# Changes to a minibinder against a Thorarchaeota WGR domain-containing protein

Target, a WGR domain-containing protein from a Thorarchaeota archaeon: MGTNSKSTGQLIQVNPINGTQQFWNGELNGKSVTIHFGKVGTPGHRGSREFPSANAAEQFLALRVRQKLEEGYKPLPLRNNRR

Starting binder: SLSDKEIIRETLKVVRNFANNGPTLEDIEMFFYTFVKRNTSDPDPDKVYRKLLKRVLKEAEKILKEAKLAANQ

Structure prediction before any mutation:
Amino acid sequence: MGTNSKSTGQLIQVNPINGTQQFWNGELNGKSVTIHFGKVGTPGHRGSREFPSANAAEQFLALRVRQKLEEGYKPLPLRNNRR
Amino acid sequence: SLSDKEIIRETLKVVRNFANNGPTLEDIEMFFYTFVKRNTSDPDPDKVYRKLLKRVLKEAEKILKEAKLAANQ
Repeated sequence: MGTNSKSTGQLIQVNPINGTQQFWNGELNGKSVTIHFGKVGTPGHRGSREFPSANAAEQFLALRVRQKLEEGYKPLPLRNNRR
Repeated sequence: SLSDKEIIRETLKVVRNFANNGPTLEDIEMFFYTFVKRNTSDPDPDKVYRKLLKRVLKEAEKILKEAKLAANQ
């Protein structure tokens, strides 16, 4: 069925008032979506949801990423200097 | 395991911790689902989730709106 898991990568939002940073990322694994969110520097919180199909899970995760970008989260400008 | 009341209380603590800018109600819903499944003693966790969901989201929405007003003022 294609890949066993896919990740959105880390999305970061900076609170414009106090400068605190929140992270959000999602992972697609078959029919399951797991999200991980919290304050940067903490373990954060996880949630998951199982869907009727892998396609439904993928569409849901894509929608959630779009919503986060609209909320001002941005992809971490990454890995070109660390990975 | 936790009682239904404790599950609601702990979920709302997470909401308050991030109310200024962070999870949406959708994030909270997914967290709540996982939290119920891990912490309820009920043999049908999905039933507990459905039973409590409206109340939890109503309270979470109130918390998020209050925090958004305070943060943006």

All structures here were modelled, so every binding effect is a prediction rather than a measurement.

## Binder helices 1 and 2

The predicted effect of changing valine 14 to phenylalanine, judged against the starting design, was a reduction in binding. Val14, in helix 1, had rested against target His45. The mutant could not be placed reliably on the target, perhaps because the ring needed more room than the site offered.

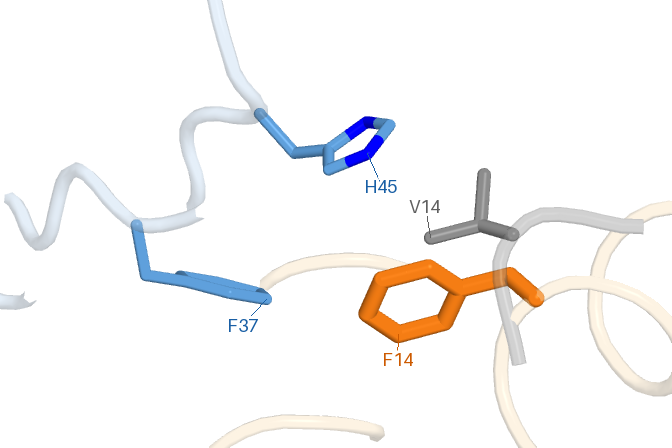
Valine 14 to phenylalanine near target Phe37 and His45, with the old side chain gray, the new one orange and target residues blue. The close-ups each come from a single predicted structure, whose polar contacts are dashed; the text counts only contacts that most of the models share.

With arginine 38 changed to lysine, the binder's grip was expected to stay about the same. Neither side chain made lasting contact with the target from this helix 2 position. A salt bridge appeared between binder Glu29 and target Arg49, without evident benefit.

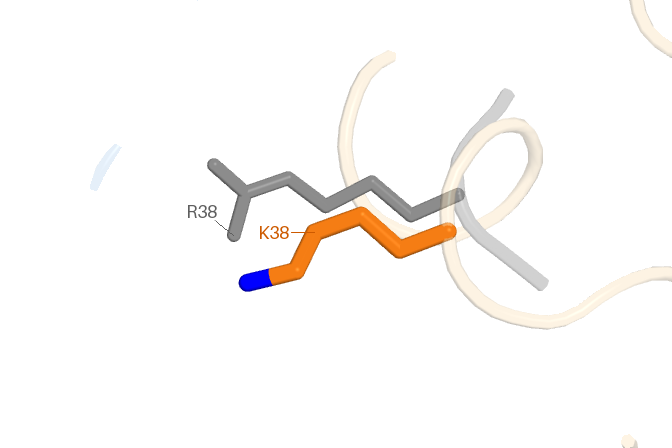
Arginine 38 to lysine, with no target residue close enough to draw.

Next came glutamate 29 to lysine, in helix 2. Predicted affinity: essentially maintained. Glu29 had no steady partner, and the lysine lay near the like charge of target Arg49. Binder Glu26 also traded its salt bridge with target Arg64 for contact with Phe60. The starting design remained the current lead.

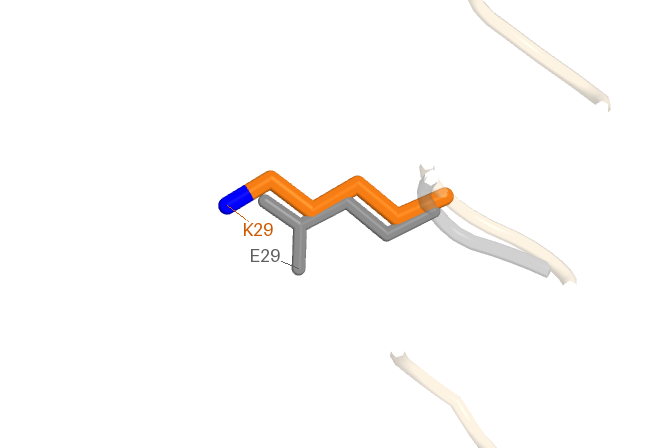
Glutamate 29 to lysine, with no target residue near enough to appear.

## The binder's loop and helix 2 near target Arg64

Changing threonine 24 to aspartate was predicted to be highly beneficial for binding. This loop threonine had hydrogen-bonded to target Arg64, whereas the aspartate formed salt bridges with Arg64 and Lys68, which apparently outweighed the nearby negative charge of target Glu71. Binder Glu26 switched its salt bridge from Arg64 to target Arg49, binder Glu29 also paired with Arg49, and binder Met30 gained a backbone hydrogen bond with target Ser48. This mutant became the current lead.

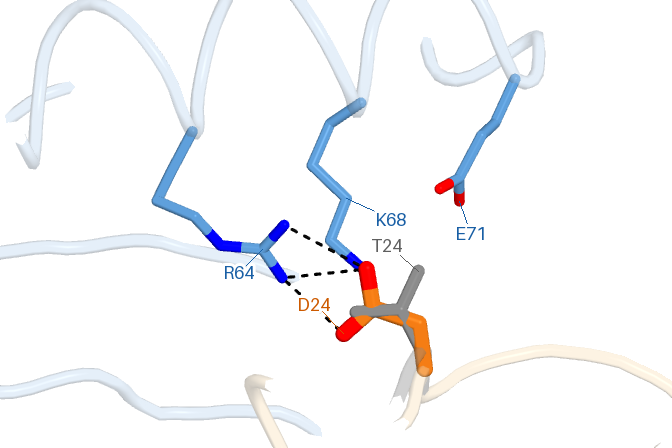
Threonine 24 to aspartate beside target Arg64, Lys68 and Glu71.

The modelled effect of glutamate 26 to glycine with tyrosine 33 to arginine was a large reduction in binding. Glu26 had paired with target Arg49 and leaned on Phe60 and Arg64; glycine kept none of this and can also destabilize a helix. Position 33 only grazed target Ser48 either way. Binder Glu29 lost its salt bridge, and binder Met30 and Thr34 each lost a hydrogen bond to Ser48. Glycine seemed the likelier cause, but neither change was tested alone.

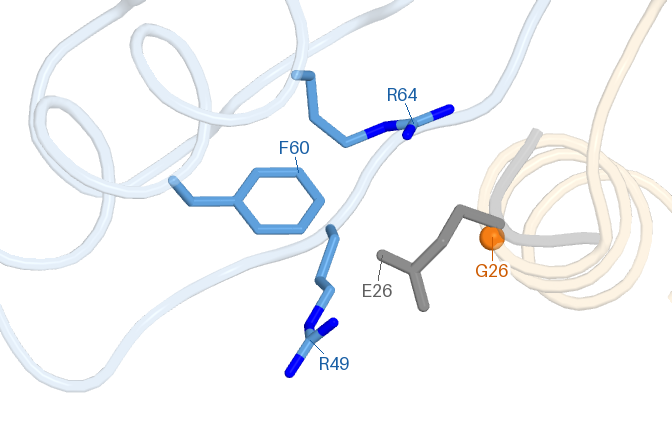
Glutamate 26 to glycine near target Arg49, Phe60 and Arg64.

With aspartate 27 changed to methionine, the binder's hold was predicted to loosen. Asp27, in helix 2, had hydrogen-bonded to target Trp24, formed salt bridges with Arg64 and Lys68, and touched Ile35 and Phe37. Methionine offered only nonpolar contact with Trp24, Ile35 and Phe37, while binder Pro23 and Phe31 slipped off Phe37. Hydrophobic bulk seemed a poor substitute for charge.

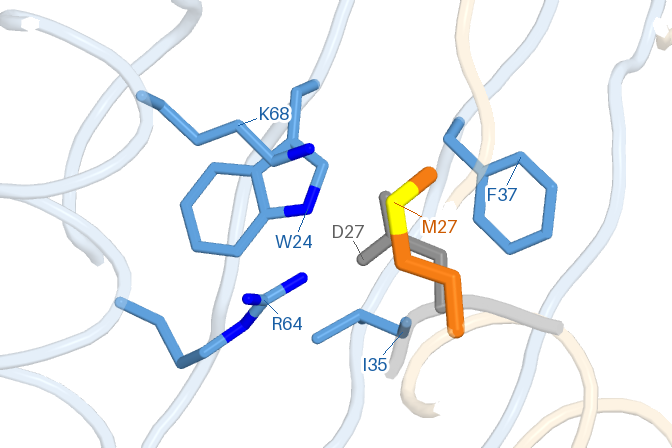
Aspartate 27 to methionine among target Trp24, Ile35, Phe37, Arg64 and Lys68.

Aspartate 27 to glycine followed. Computed affinity: much worse. No dependable bound arrangement emerged, plausibly because glycine removed the side chain's whole polar network and made the helix more flexible.

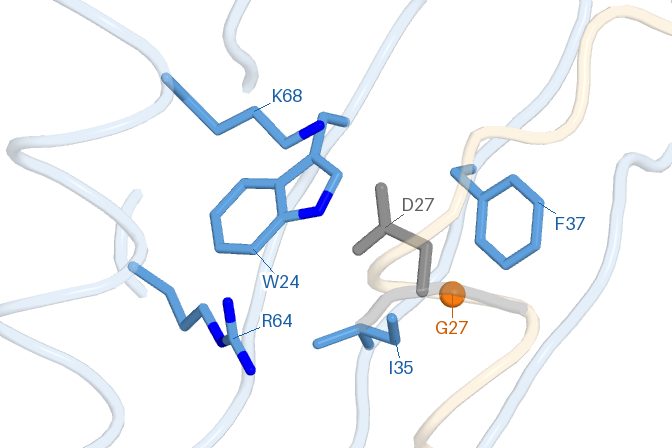
Aspartate 27 to glycine, shown with target Trp24, Arg64 and Lys68.

Aspartate 27 to serine was predicted to be detrimental relative to the current lead. Serine hydrogen-bonded to target Trp24 and Arg64 and still touched Phe37, but gave up the salt bridges and Ile35. A neutral hydroxyl apparently could not replace the carboxylate, even with binder Glu26 pairing with Arg64 again.

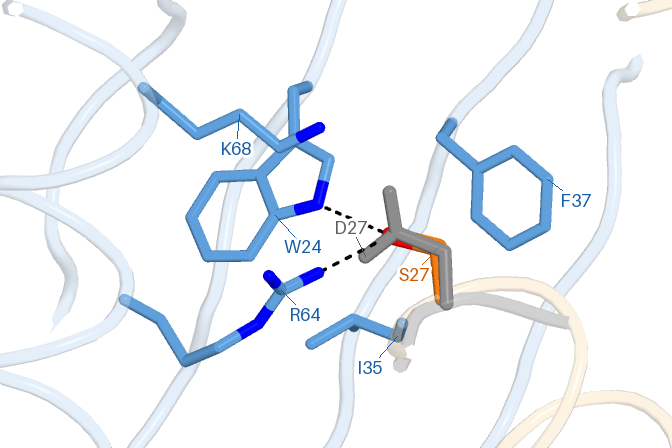
Aspartate 27 to serine near target Trp24, Phe37 and Arg64.

The effect of glutamate 26 to glutamine with methionine 30 to histidine was a steep fall in predicted binding. Gln26 still touched target Arg64 but lost Phe60 and the Arg49 salt bridge. Met30, in helix 2, had lain against target Val33, Ile35, Gly47, Ser48, Arg49 and Phe60; histidine lost Val33 and Ser48, including the backbone hydrogen bond. A rigid, polar ring may fit this largely nonpolar patch poorly, though the lost charge could also have mattered.

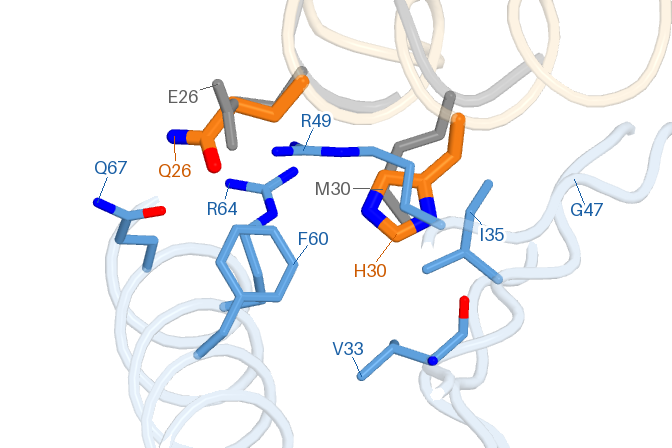
Methionine 30 to histidine and glutamate 26 to glutamine, with target Val33, Ile35, Arg49, Phe60 and Arg64.

Given glycine 22 to lysine and aspartate 24 to proline, the binder's grip was expected to weaken sharply. The Gly22 backbone had hydrogen-bonded to target Tyr73, and Asp24 had paired with Arg64 and Lys68. The mutant's position on the target was uncertain. Both changes restricted the loop's backbone and together shifted its charge toward positive, so blame could not be assigned.

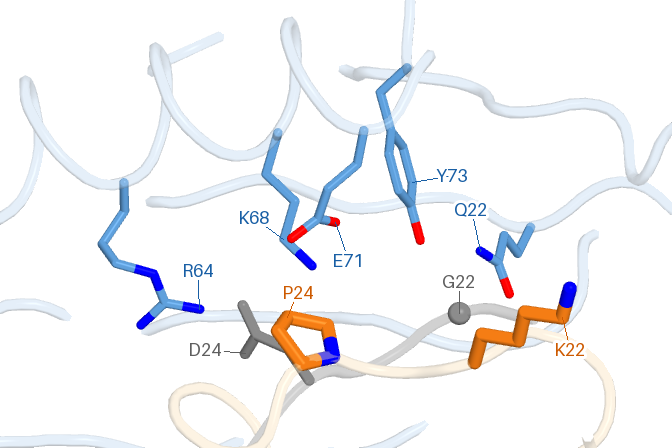
Aspartate 24 to proline and glycine 22 to lysine near target Gln22, Arg64, Lys68 and Tyr73.

Aspartate 24 to alanine was combined with alanine 71 to isoleucine. Predicted affinity: worsened. Ala24 scarcely reached target Arg64 and Lys68, while Ile71, in helix 3, made fuller contact with target Ile17. That contact probably could not offset the missing salt bridges, or the loss of binder Met30's backbone hydrogen bond.

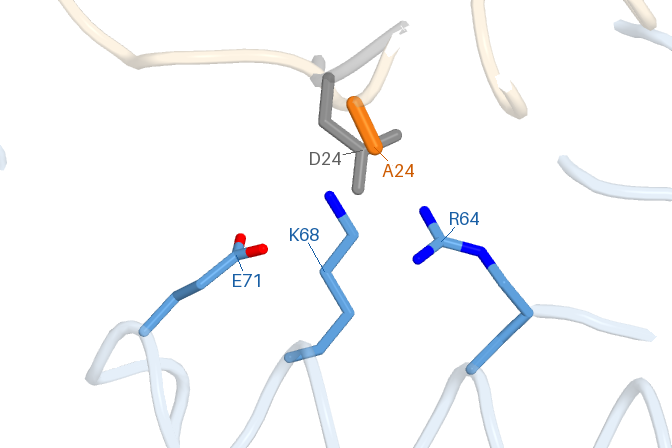
Aspartate 24 to alanine beside target Arg64, Lys68 and Glu71.

Aspartate 27 to glutamine was likely, in the model, to be detrimental to binding. Glutamine hydrogen-bonded to target Trp24 and Lys68 and kept Ile35 and Phe37, but formed no salt bridges, and binder Pro23 left Phe37. Again, polarity without charge seemed insufficient.

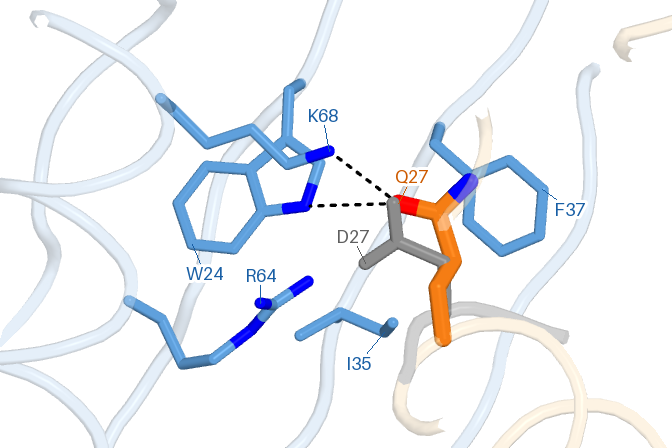
Aspartate 27 to glutamine among target Trp24, Ile35, Phe37 and Lys68.

The predicted effect of asparagine 21 to leucine with aspartate 27 to glutamate was weaker binding. In the loop, Leu21 kept target Gln22 and added Asn15 and a backbone hydrogen bond to Tyr73. Glu27 preserved the salt bridges and the Trp24 hydrogen bond but lost Phe37, and binder Asp24 no longer paired with Lys68. The longer acid may have disturbed the shared network, although it was not tested alone.

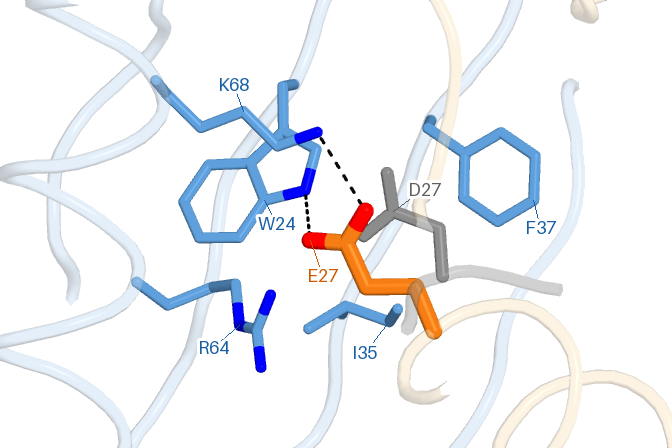
Aspartate 27 to glutamate near target Trp24, Phe37, Arg64 and Lys68.

## The target strands around Phe37, His45 and Ser48

With threonine 34 changed to valine and threonine 40 to serine, the binder's hold was predicted to tighten. Thr34, in helix 2, had hydrogen-bonded to target Ser48; the similarly shaped but nonpolar valine instead nestled against Gly47 and Ser48. Loop position 40 had no lasting target contact before or after, making valine the more plausible, though unproven, contributor. Both changes entered the current lead.

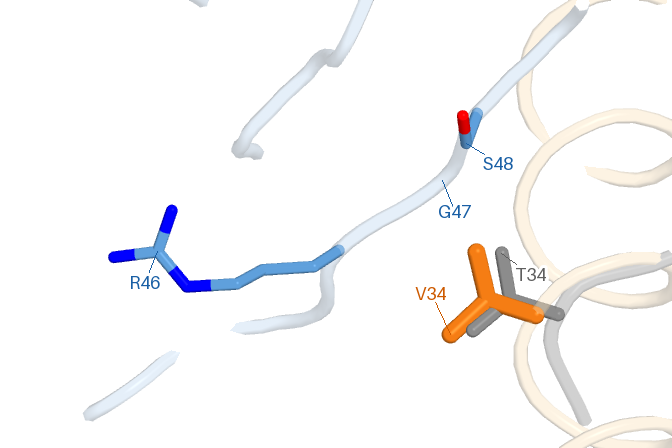
Threonine 34 to valine against target Arg46, Gly47 and Ser48.

Asparagine 21 to leucine was then paired with phenylalanine 31 to tyrosine. Modelled affinity: improved. Position 21 moved from target Asn15 to Lys39, whose long aliphatic stem can suit leucine. Tyr31, in helix 2, kept target His45 but released Phe37. Binder Phe18 shifted onto Phe37 from Gly38 and Lys39, and binder Val14 left His45. These exchanges did not clearly explain the gain or credit either change. Both were carried forward.

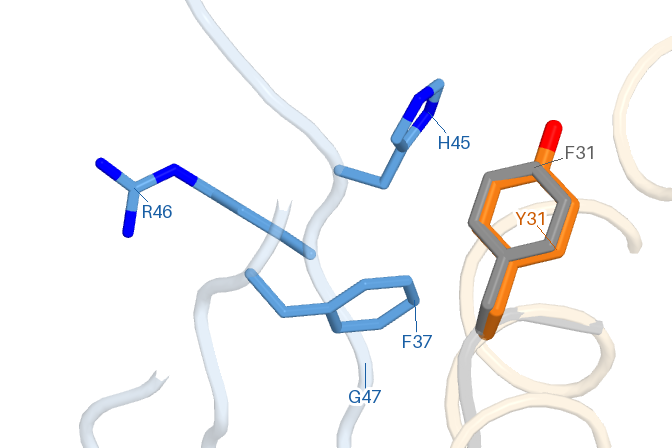
Phenylalanine 31 to tyrosine near target Phe37 and His45.

Asparagine 20 to tyrosine with leucine 21 to isoleucine was predicted to be detrimental relative to the current lead. Tyr20 only brushed target Asn15, losing the loop's backbone hydrogen bond to it. Ile21 gave up target Lys39 for a backbone hydrogen bond to Gln22. The loop may have been reshaped unfavorably, even though binder Asp24 regained its pairing with Lys68.

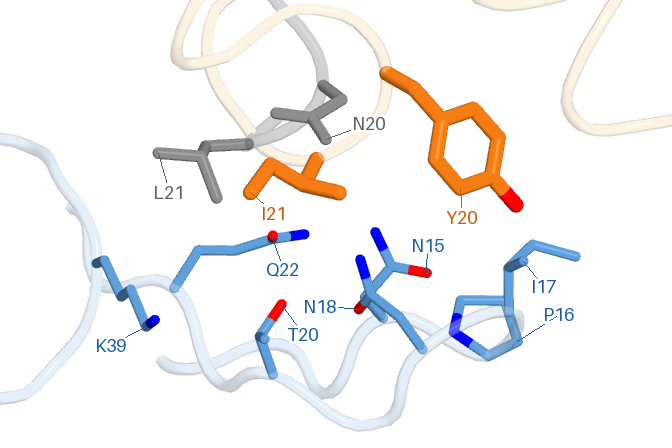
Leucine 21 to isoleucine and asparagine 20 to tyrosine near target Asn15, Gln22 and Lys39.

The computed effect of phenylalanine 18 to leucine with aspartate 24 to glutamate was a reduction in binding. Leu18, in helix 1, kept target His45 but lost Phe37. Glu24 lost the salt bridge to target Arg64 while staying near the like-charged Glu71. Either loss could have been responsible.

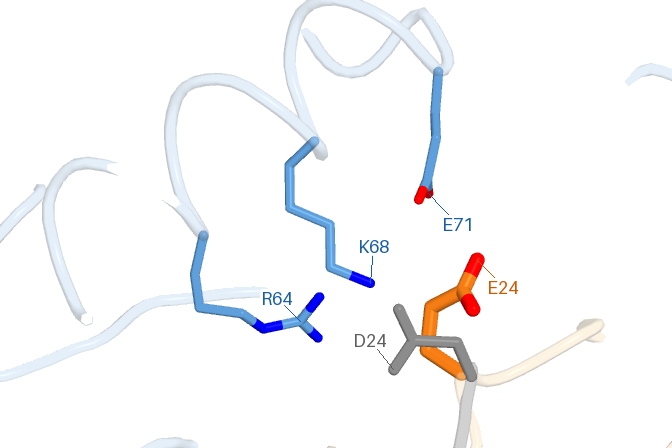
Aspartate 24 to glutamate beside target Arg64, Lys68 and Glu71.

With tyrosine 33 changed to alanine and valine 34 to isoleucine, the binder's grip was expected to slacken. Tyr33 now lay against target Ser48 in the current lead, and alanine hardly reached it. The larger Ile34 shifted from target Gly47 and Ser48 to Arg46 and Gly47. Together they left Ser48 less covered, a possible reason for the decline.

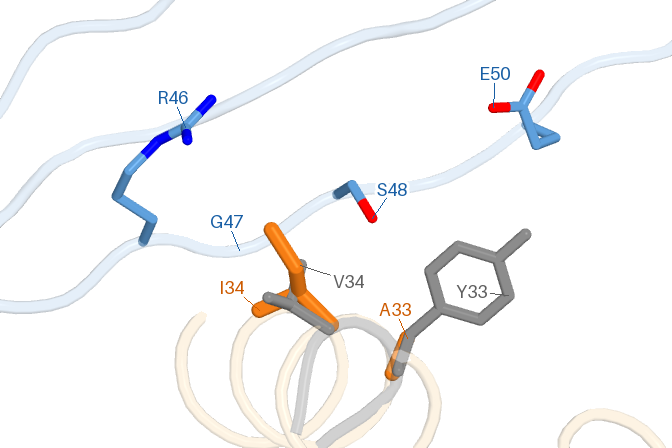
Valine 34 to isoleucine and tyrosine 33 to alanine along target Arg46, Gly47 and Ser48.

## The binder and its target

The best design carried Leu21, Asp24, Tyr31, Val34 and Ser40. It was predicted to bind far better than the starting design, with a confidently modelled interface.

Final binder: SLSDKEIIRETLKVVRNFANLGPDLEDIEMYFYVFVKRNSSDPDPDKVYRKLLKRVLKEAEKILKEAKLAANQ

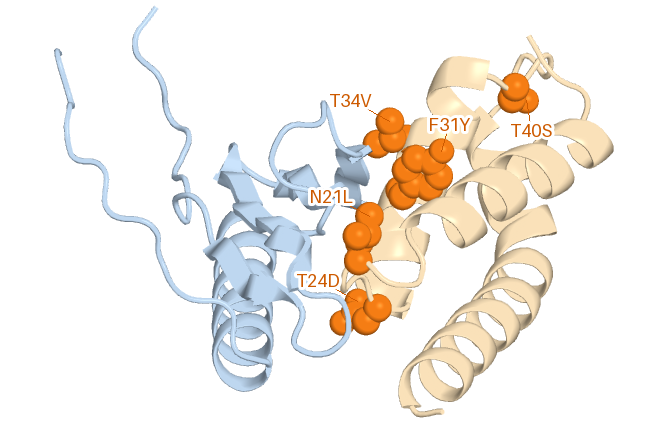
The final complex, with the target pale blue, the binder pale orange and side chains that differ from the start as orange spheres.

The predictions favored short acids at binder positions 24 and 27, facing target Arg64 and Lys68, with Asp27 also hydrogen-bonding to Trp24. They supported keeping Glu26 toward target Arg49 and flexible, nonpolar Met30 against Val33, Ile35 and Phe60. The preferred design also placed Phe18, Pro23 and Tyr31 over target Phe37 and His45, Leu21 against Lys39, and Tyr33 and compact Val34 at Gly47 and Ser48, though support for these came from paired changes or contacts alone. Binder positions 29 and 38 tolerated lysine in the starting design.

The models argued against neutral residues at 27 and a bulky ring at 14. In paired changes, they also disfavored lengthening either aspartate, removing the charge at 24 or 26, and altering Gly22 and Asp24 in ways that stiffen the loop.